Antibody substitutions against a Bacteroidales ASCH domain-containing protein

The target is an ASCH domain-containing protein from Bacteroidales: MTTQEKEKTVVITLAKKFFAKHISSGKNTNFRKHLEEGRKIHTIRSNYDMWSHDINKINNGGYVLSIRQWQDKPYRSRQEEIKRLSKVGYERITMEYNPDTKEIKAIINGRQYLDVRKIAENDGLRWEDFTDWFFGQGMKKTLFQGIIIHFTDFRYQR

The starting antibody Fv, numbered sequentially along each chain, is: VH: EVQLVQSGPEVKKPGASIKVSCRASGYSFKDYEFTWVRQAPGQGLEWMGWINGNNGDTNSAQKFQGRVTMTTDTSTSTAYMEVRSLRSDDTAVYYCAREPLYYHPFYNDLYWGQGTLVTVSS VL: DIVMTQSPLSLPVTLGQPASISCRSSRGLLGSDGDNYLNWFQQRPGQSPRRLIHNALYRDSGVPDRFSGSGSRTDFTLKISRVEAEDVGVYYCMQSRQSPLTFGQGTKVEIK

In silico complex, binder last:
């Protein structure tokens, strides 16, 4: 390791199957297919501070985003790299869920974004699957705070 | 409700084999990982290995490789763990446990069998 | 192999008072999903182990909310906000980040 350094990576994994107790439990998410088709243009994670710091390392050079998928149970099977990105965007997101109406209010970078179903679409999910992923019946939570990690130049707030 | 029912206690002589069963009632067997843990009398917990109910992949602790075999039978929803060439220090309670292959942290539960006492004595 | 070290190994407690148990791992347990793969188990005398906490922070179903987990990377804590008589037993941490899965030595909790 002299003047040609090994490329450093930030790893992110996309779930292969819907998790246990999800309304689509055991079915394939098709996130890989949706990513490859350009339907899945972002992913949504918690821990804004950690991810924004890691993404800034990518955008400042020297790191790439390695998008991977576990072939079976995470940390018990091999990973396969799906895609590498040298430029990655992000936006802060807060989602508030009303369990009575089953509606989601989204705040992106401090401003409400009204077309919430578009967020699910861009995340590569049907609306019902998206809603259950974040606000499933057993979770008993009404607030999600995190980060949209953009795989393309698309942004919700310009 | 999930129940894991293990085979009953056994007494074995050194050099024998033991095959402990762990039956999971009422569920798709292929959506779960099964883990085997043992506990010698008065001692802590010791991980032995896991088996993937979906594809049969296994991994076991180095000290057991070569004499432990883990298998599943999907037709009976049963996981098995066999220890060959038993020694007196294999005397322990053997537990199976079951966890989903894919889970969200808010939903994950681990279910345990009741334990199987295996006594190895001459 | 990841070594798990618990402290203390023996913990006398007073009913109604808080208690905490520490666990340190020899390697970071943070996964690429942002969760730490650290688990807490309780084993009451004569019983099977019971998982209390998974992924460092999350209670399993049916676990009382007086149990909580905290920490990240290599340093983790199990807290009991108000000790009850049924909390007597041995508590183990375990990492599930990589094979071989490894347990801490155990912490024996007793009413003093």
């Amino acid at each position: 390791m002299t003047t040609q350094e090994k490329e450093k990576t930030v790893v992110i994994t996309l779930a292969k199957k819907f998790f246990a107790k999800h309304i689509s439990s055991g079915k394939n998410t098709n996130f890989r297919k949706h990513l490859e088709e350009g339907r899945k243009i972002h992913t949504i994670r918690s821990n804004y501070d950690m991810w924004s710091h890691d993404i800034n390392k990518i955008n400042n050079g020297g790191y790439v985003l390695s998008i991977r998928q576990w072939q079976d149970k995470p940390y018990r099977s091999r990973q396969e790299e799906i895609k590498r990105l040298s430029k990655v965007g992000y936006e802060r997101i807060t989602m508030e869920y009303n369990p009575d109406t089953k509606e989601i209010k989204a705040i992106i970078n401090g401003r409400q974004y009204l077309d919430v179903r578009k967020i699910a679409e861009n995340d590569g999910l049907r609306w019902e699957d998206f809603t259950d992923w974040f606000f499933g019946q057993g979770m008993k939570k009404t607030l999600f705070q995190g980060i949209i990690i953009h795989f393309t130049d698309f942004r919700y707030q310009r | 409700e999930v129940q894991l029912v293990q085979s009953g206690p056994e007494v074995k002589k050194p050099g024998a084999s033991i095959k402990v069963s762990c039956r999971a009632s009422g569920y798709s067997f292929k959506d779960y990982e099964f883990t085997w843990v043992r506990q010698a009398p008065g001692q802590g917990l010791e991980w032995m290995g896991w088996i993937n109910g979906n594809n049969g992949d296994t991994n076991s602790a180095q000290k057991f490789q070569g004499r432990v075999t883990m298998t599943t039978d999907t037709s009976t929803s049963t996981a098995y763990m066999e220890v060959r060439s038993l020694r007196s220090d294999d005397t322990a309670v053997y537990y199976c446990a079951r966890e989903p292959l894919y889970y969200h942290p808010f939903y994950n539960d681990l279910y345990w069998g009741q334990g199987t006492l295996v006594t190895v004595s001459s | 192999d990841i070594v798990m070290t618990q402290s203390p190994l023996s913990l006398p407690v007073t009913l109604g008072q808080p208690a905490s148990i520490s666990c340190r791992s020899s390697r970071g347990l943070l996964g690429s999903d942002g969760d730490n793969y650290l688990n807490w188990f309780q084993q009451r005398p004569g019983q099977s182990p019971r998982r209390l906490i998974h992924n460092a922070l999350y209670r399993d179903s049916g676990v009382p909310d007086r149990f909580s987990g905290s920490g990240s990377r290599t340093d983790f804590t199990l807290k009991i906000s108000r000790v009850e008589a049924e909390d007597v037993g041995v508590y183990y941490c375990m990492q599930s980040r990589q094979s071989p899965l490894t347990f801490g030595q155990g912490t024996k909790v007793e009413i003093k």

Every structure and effect reported here rests on a computed prediction of the interface, not on measurement.

The first mutant combines heavy-chain H104->N, F106->E and Y107->R with light-chain Y58->F, and is predicted to be advantageous. In CDR-H3, R107 keeps the tyrosine's packing against target F19, K21, G138 and M139. It adds a salt bridge to target D132 and trades a hydrogen bond to the target backbone at G136 for bonds at K21, D132 and Q137. Heavy-chain E106 pairs its charge with target K141, which the phenylalanine only rested against, while heavy-chain N104 holds target F19 but releases M139. Light-chain position 58 makes no lasting contact either way. Elsewhere, heavy-chain D31 gains a salt bridge to target K17, and heavy-chain N54 loses its hydrogen bond to target D72. Better charge pairing is a plausible cause, though no substitution is isolated. This mutant becomes the current lead.

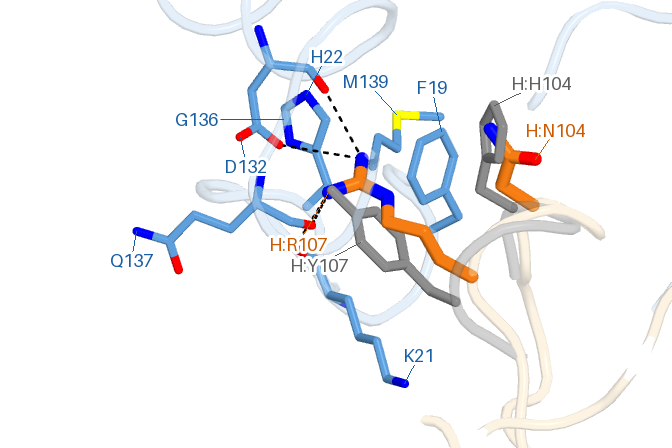
Heavy-chain Y107->R and H104->N near target F19, K21, D132 and M139, with old side chains gray, new ones orange and target residues blue. In every panel, a dashed line is a polar contact in that particular model; the text counts only contacts that most of the models share.

Heavy-chain Y103->K with D109->E is predicted to be strongly damaging. Both lie in CDR-H3, where Y103 only grazes target F19 and A20. The lysine sits near the like charge of target K73, and heavy-chain P100 loses its backbone hydrogen bond to that residue. Since either acid at heavy-chain 109 pairs with target K21, repulsion from the lysine seems the likelier cause.

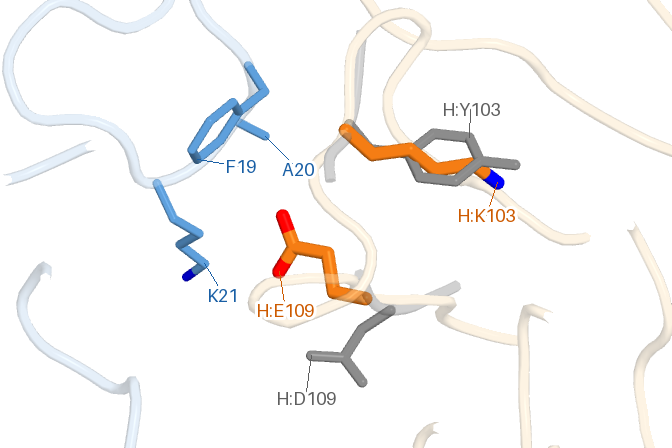
Heavy-chain Y103->K and D109->E beside target F19, A20 and K21.

For heavy-chain N54->Y and R107->L with light-chain S61->Y and S96->W, the predicted effect is severely damaging. The antibody cannot be placed reliably, so only the old contacts offer clues. Leucine cannot reproduce the arginine's salt bridge or side-chain hydrogen bonds, and tryptophan may crowd the spot where the light-chain S96 backbone bonds to target R76. The other replaced residues merely brush target K17 and K21.

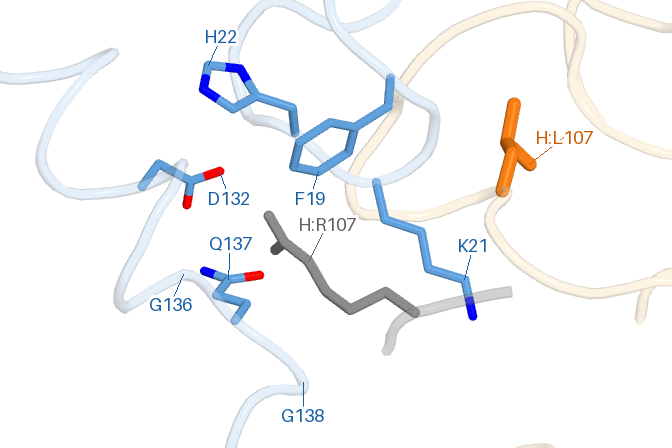
Heavy-chain R107->L, overlaid on the current lead's pose, with target F19, K21 and D132.

Heavy-chain N104->H, E106->R and R107->Y, together with light-chain L101->Y, are predicted to be highly damaging. No dependable binding geometry emerges. Restoring the starting histidine and tyrosine gives up the salt bridge to target D132, and the new arginine puts a positive charge where an acid paired with target K141. The bulkier light-chain tyrosine could also disturb the leucine's site against target R76.

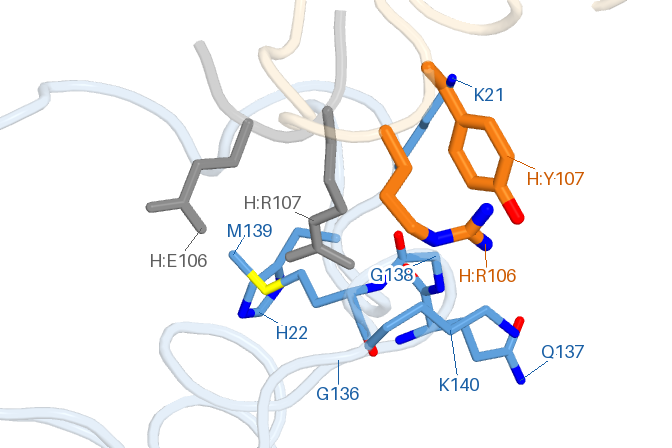
Heavy-chain R107->Y and E106->R, overlaid on the current lead's pose, near target K21, M139 and K140.

A mutant carrying heavy-chain P100->V, L101->F, Y102->L and R107->Y is predicted to be very damaging, and its placement is uncertain. In the current lead, heavy-chain P100 and L101 hold target K73, while heavy-chain Y102 lies against target K17, F19 and D72 and pairs backbone to backbone with A20. Replacing this stretch, including its rigid proline, may reshape CDR-H3 on top of removing the arginine's polar contacts.

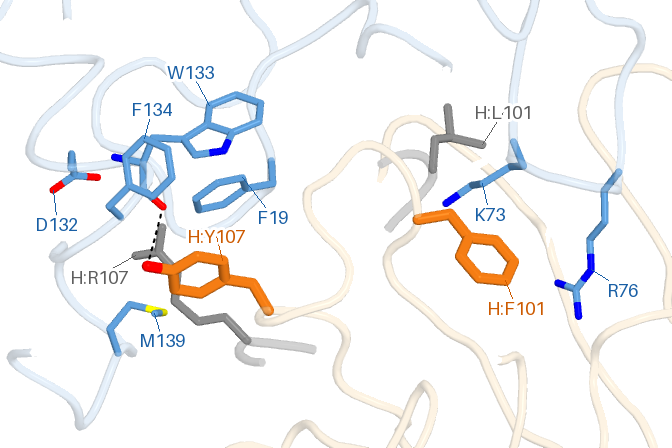
Heavy-chain R107->Y and L101->F with target F19, K73, R76 and D132.

On its own, light-chain L101->P is predicted to be strongly damaging. This CDR-L3 leucine lies against target R76, which proline hardly reaches. Hydrogen bonds also vanish between light-chain S96 and target R76, light-chain S32 and target Y75, and heavy-chain P100 and target K73. Heavy-chain K30 approaches the like-charged target K17, and new bonds from heavy-chain Y102 to target Q71 and D72 do not compensate. The leucine appears to help seat this whole target loop.

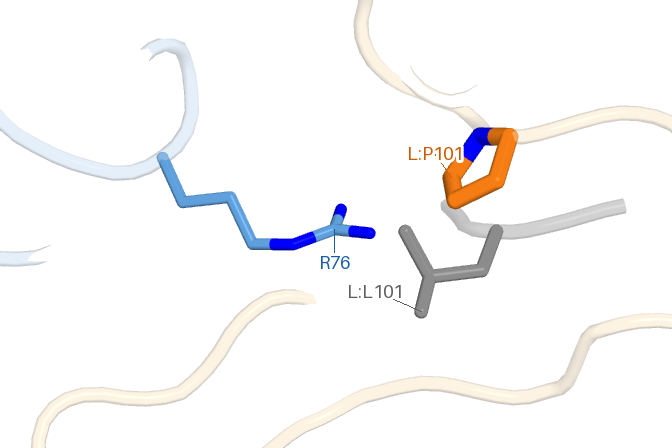
Light-chain L101->P next to target R76.

Light-chain Q98->S is predicted to be tolerated, leaving the design essentially unchanged. The glutamine, also in CDR-L3, only skims target R76, and serine makes no consistent contact, so there seems little to lose or gain. The current lead keeps its glutamine.

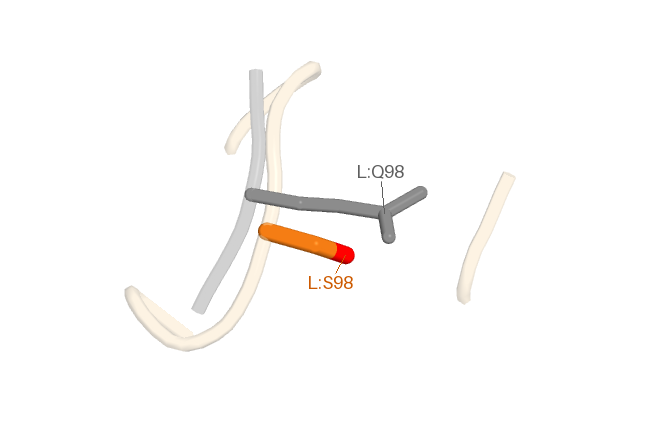
Light-chain Q98->S, with no target residue near enough to draw.

Combining heavy-chain E33->P and Y103->M with light-chain S32->D and Y37->V is predicted to be severely damaging. The modelled complex is unreliable, but proline necessarily removes the CDR-H1 acid that pairs with target K73 and R76. In CDR-L1, aspartate brings a charge to where serine meets hydrophobic target V11 and bonds to Y75, and valine replaces a ring resting on that same target tyrosine. Any of these could contribute, as could the methionine.

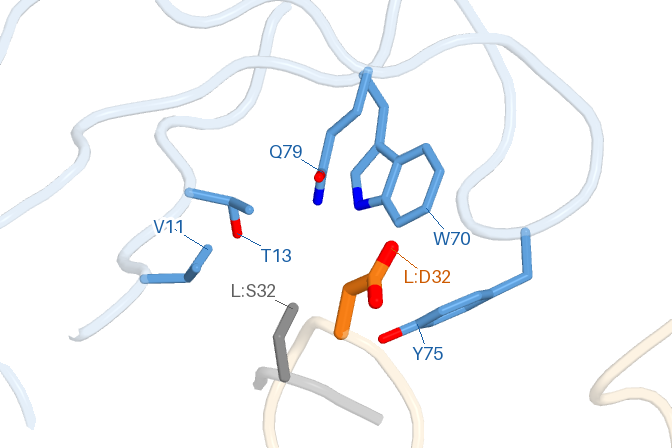
Light-chain S32->D, overlaid on the current lead's pose, among target V11, T13, W70 and Y75.

Heavy-chain N52->R, Y103->V and E106->W plus light-chain R97->M make a set predicted to be highly damaging. The new contacts cannot be trusted. The old ones at risk include the hydrogen bond from heavy-chain N52 to target D72, the salt bridge from heavy-chain E106 to target K141, and the packing of light-chain R97 against target Y75.

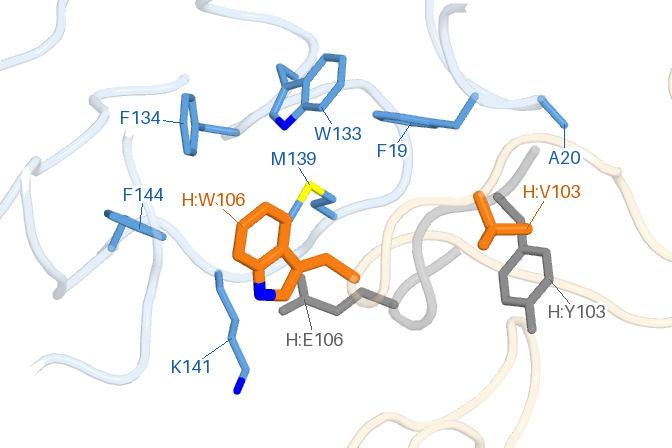
Heavy-chain E106->W and Y103->V near target F19, W133, M139 and K141.

The predicted effect of heavy-chain D31->G and N104->S with light-chain G31->F and R97->Y is very damaging, with no well-defined complex. Glycine removes the acid paired with target K17, and serine may be too short to reach target F19. Both light-chain substitutions introduce rings near target Y75, possibly crowding it.

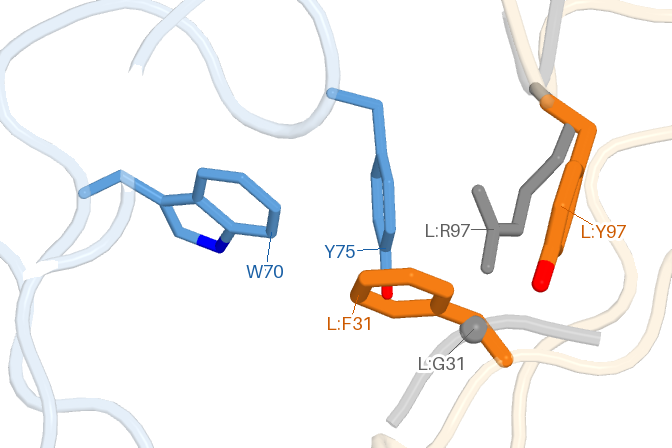
Light-chain G31->F and R97->Y, overlaid on the current lead's pose, beside target W70 and Y75.

Heavy-chain L110->E alone is predicted to be advantageous. Neither residue at this CDR-H3 position keeps contact with the target, although heavy-chain N54 regains its hydrogen bond to target D72. Direct contacts therefore do not explain the gain; an effect on loop shape or a longer-range attraction to the lysine-rich site is conceivable. The glutamate joins the current lead.

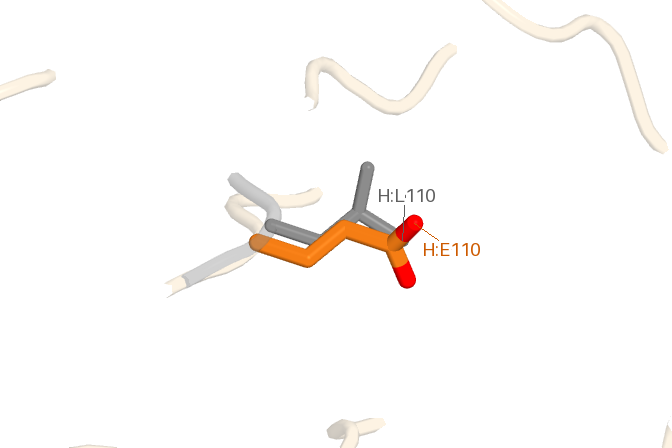
Heavy-chain L110->E, with no target residue within drawing range.

Together, heavy-chain N54->H, L101->I and R107->Y and light-chain R97->Y are predicted to be damaging. Much is preserved: histidine still bonds to target D72, isoleucine meets target K73 and now D72, and the light-chain tyrosine stays against target Y75. Heavy-chain Y107 retains most of the arginine's packing, but exchanges its salt bridge to target D132 and its hydrogen-bond network for a bond to the target G138 backbone. That exchange is the likeliest cost, though it is not tested separately.

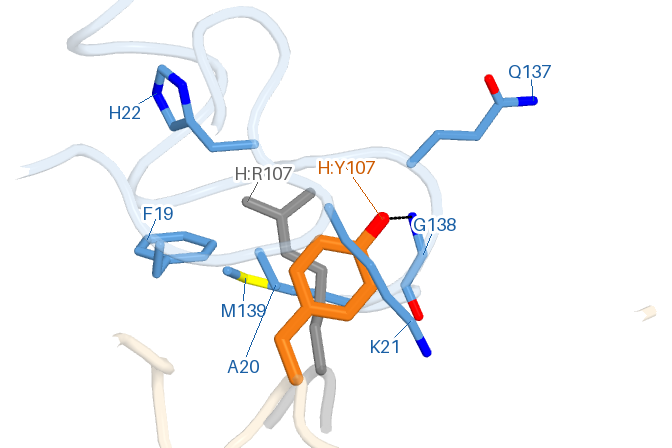
Heavy-chain R107->Y among target F19, K21, G138 and M139.

Pairing heavy-chain N104->Q with light-chain G34->R is predicted to be advantageous. The CDR-L1 glycine scarcely reaches target M50, whereas arginine lies along M50 and W51 in a target helix, forms a salt bridge with target D54 and bonds to the target V11 backbone. Its long aliphatic stem and charged tip suit a hydrophobic patch bordered by an acid. The longer glutamine keeps target F19 and adds a hydrogen bond to the target W133 backbone, while heavy-chain R107 loses its packing against target F19 and G136. Either substitution or both may supply the gain, and both enter the current lead.

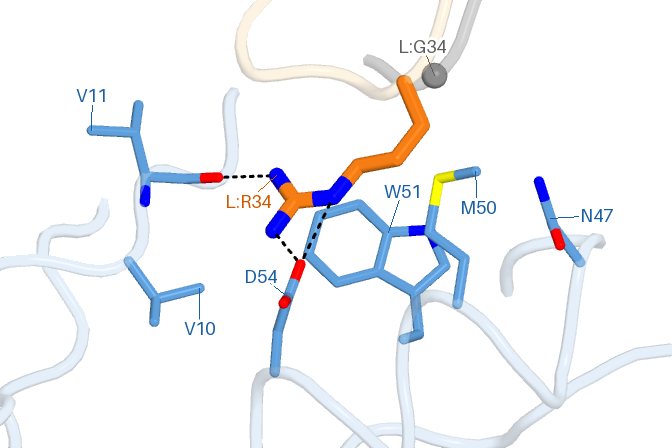
Light-chain G34->R with target V11, M50, W51 and D54.

Heavy-chain Y102->K with light-chain D33->E is predicted to be strongly damaging, and leaves the binding mode unresolved. The tyrosine lies against target K16, K17, F19 and D72 and bonds to the target backbone. Lysine removes the ring and brings positive charge toward those target lysines, a probable mismatch. Light-chain D33 is only marginally in contact with target T13 and W51, but lengthening it may matter too.

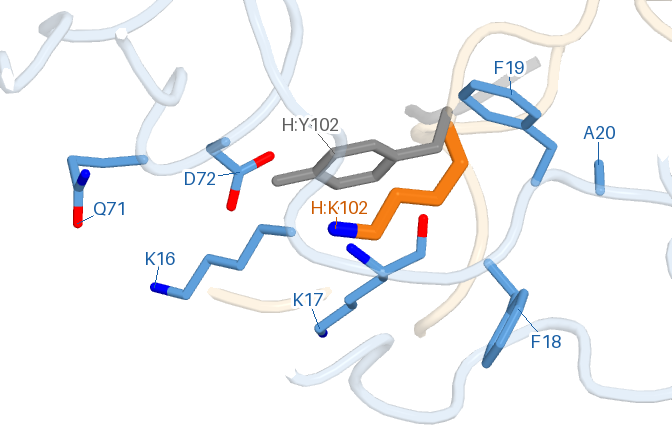
Heavy-chain Y102->K, overlaid on the current lead's pose, near target K16, K17, F19 and D72.

The single substitution heavy-chain E106->D is predicted to be damaging. In the current lead, the glutamate rests against target M139 and no longer shows its salt bridge to target K141. The shorter aspartate makes that bridge but gives up M139. Its neighbours rearrange as well: heavy-chain Q104 trades its hydrogen bond to target W133 for packing, and heavy-chain R107 loses bonds to the target backbone at K21 and Q137 while gaining one at W133 and contact with F19. The salt bridge apparently does not repay these changes, and glutamate stays.

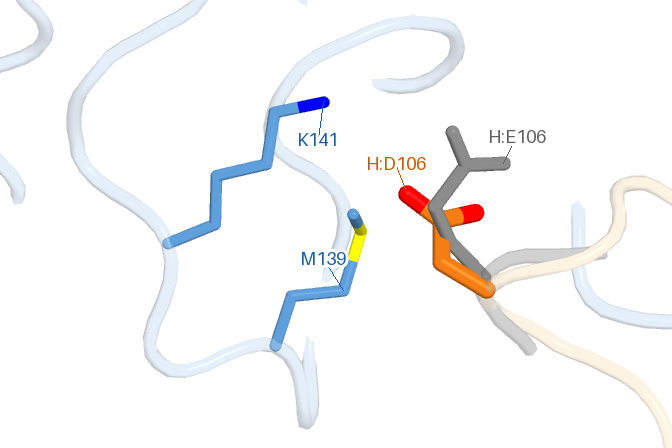
Heavy-chain E106->D beside target M139 and K141.

The best design carries heavy-chain H104->Q, F106->E, Y107->R and L110->E with light-chain G34->R and Y58->F. This set is predicted to be strongly advantageous over the start, and its interface is modelled with confidence.

Its sequence is: VH: EVQLVQSGPEVKKPGASIKVSCRASGYSFKDYEFTWVRQAPGQGLEWMGWINGNNGDTNSAQKFQGRVTMTTDTSTSTAYMEVRSLRSDDTAVYYCAREPLYYQPERNDEYWGQGTLVTVSS VL: DIVMTQSPLSLPVTLGQPASISCRSSRGLLGSDRDNYLNWFQQRPGQSPRRLIHNALFRDSGVPDRFSGSGSRTDFTLKISRVEAEDVGVYYCMQSRQSPLTFGQGTKVEIK

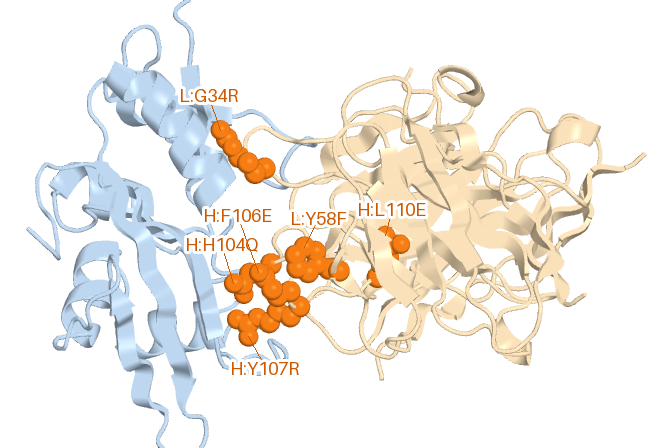
The whole final complex, with the target pale blue, the antibody pale orange and side chains that differ from the start as orange spheres.

The predictions favor preserving the grip on the target loop from D72 to R76. On the heavy chain, that means amides at 52 and 54 for target D72, acids at 33 and 99 for target R76 and K73, and packing from W50, P100 and L101. Light-chain S32, Y37 and R97 surround target Y75, while light-chain S96 and L101 hold target R76. Only that light-chain leucine is tested alone, so the rest is inferred from contacts and combined mutants.

Around this core, the favored CDR-H3 has an aromatic ring at 102, a long amide at 104, glutamate rather than aspartate at 106, arginine at 107 facing target D132, and glutamate at the non-contacting position 110. Arginine at light-chain 34 extends the modelled interface to target M50, W51 and D54. The predictions argue against proline at light-chain 101 and, less directly, against added bulk around target Y75 and R76 or positive charge beside target K16, K17, K73 and K141.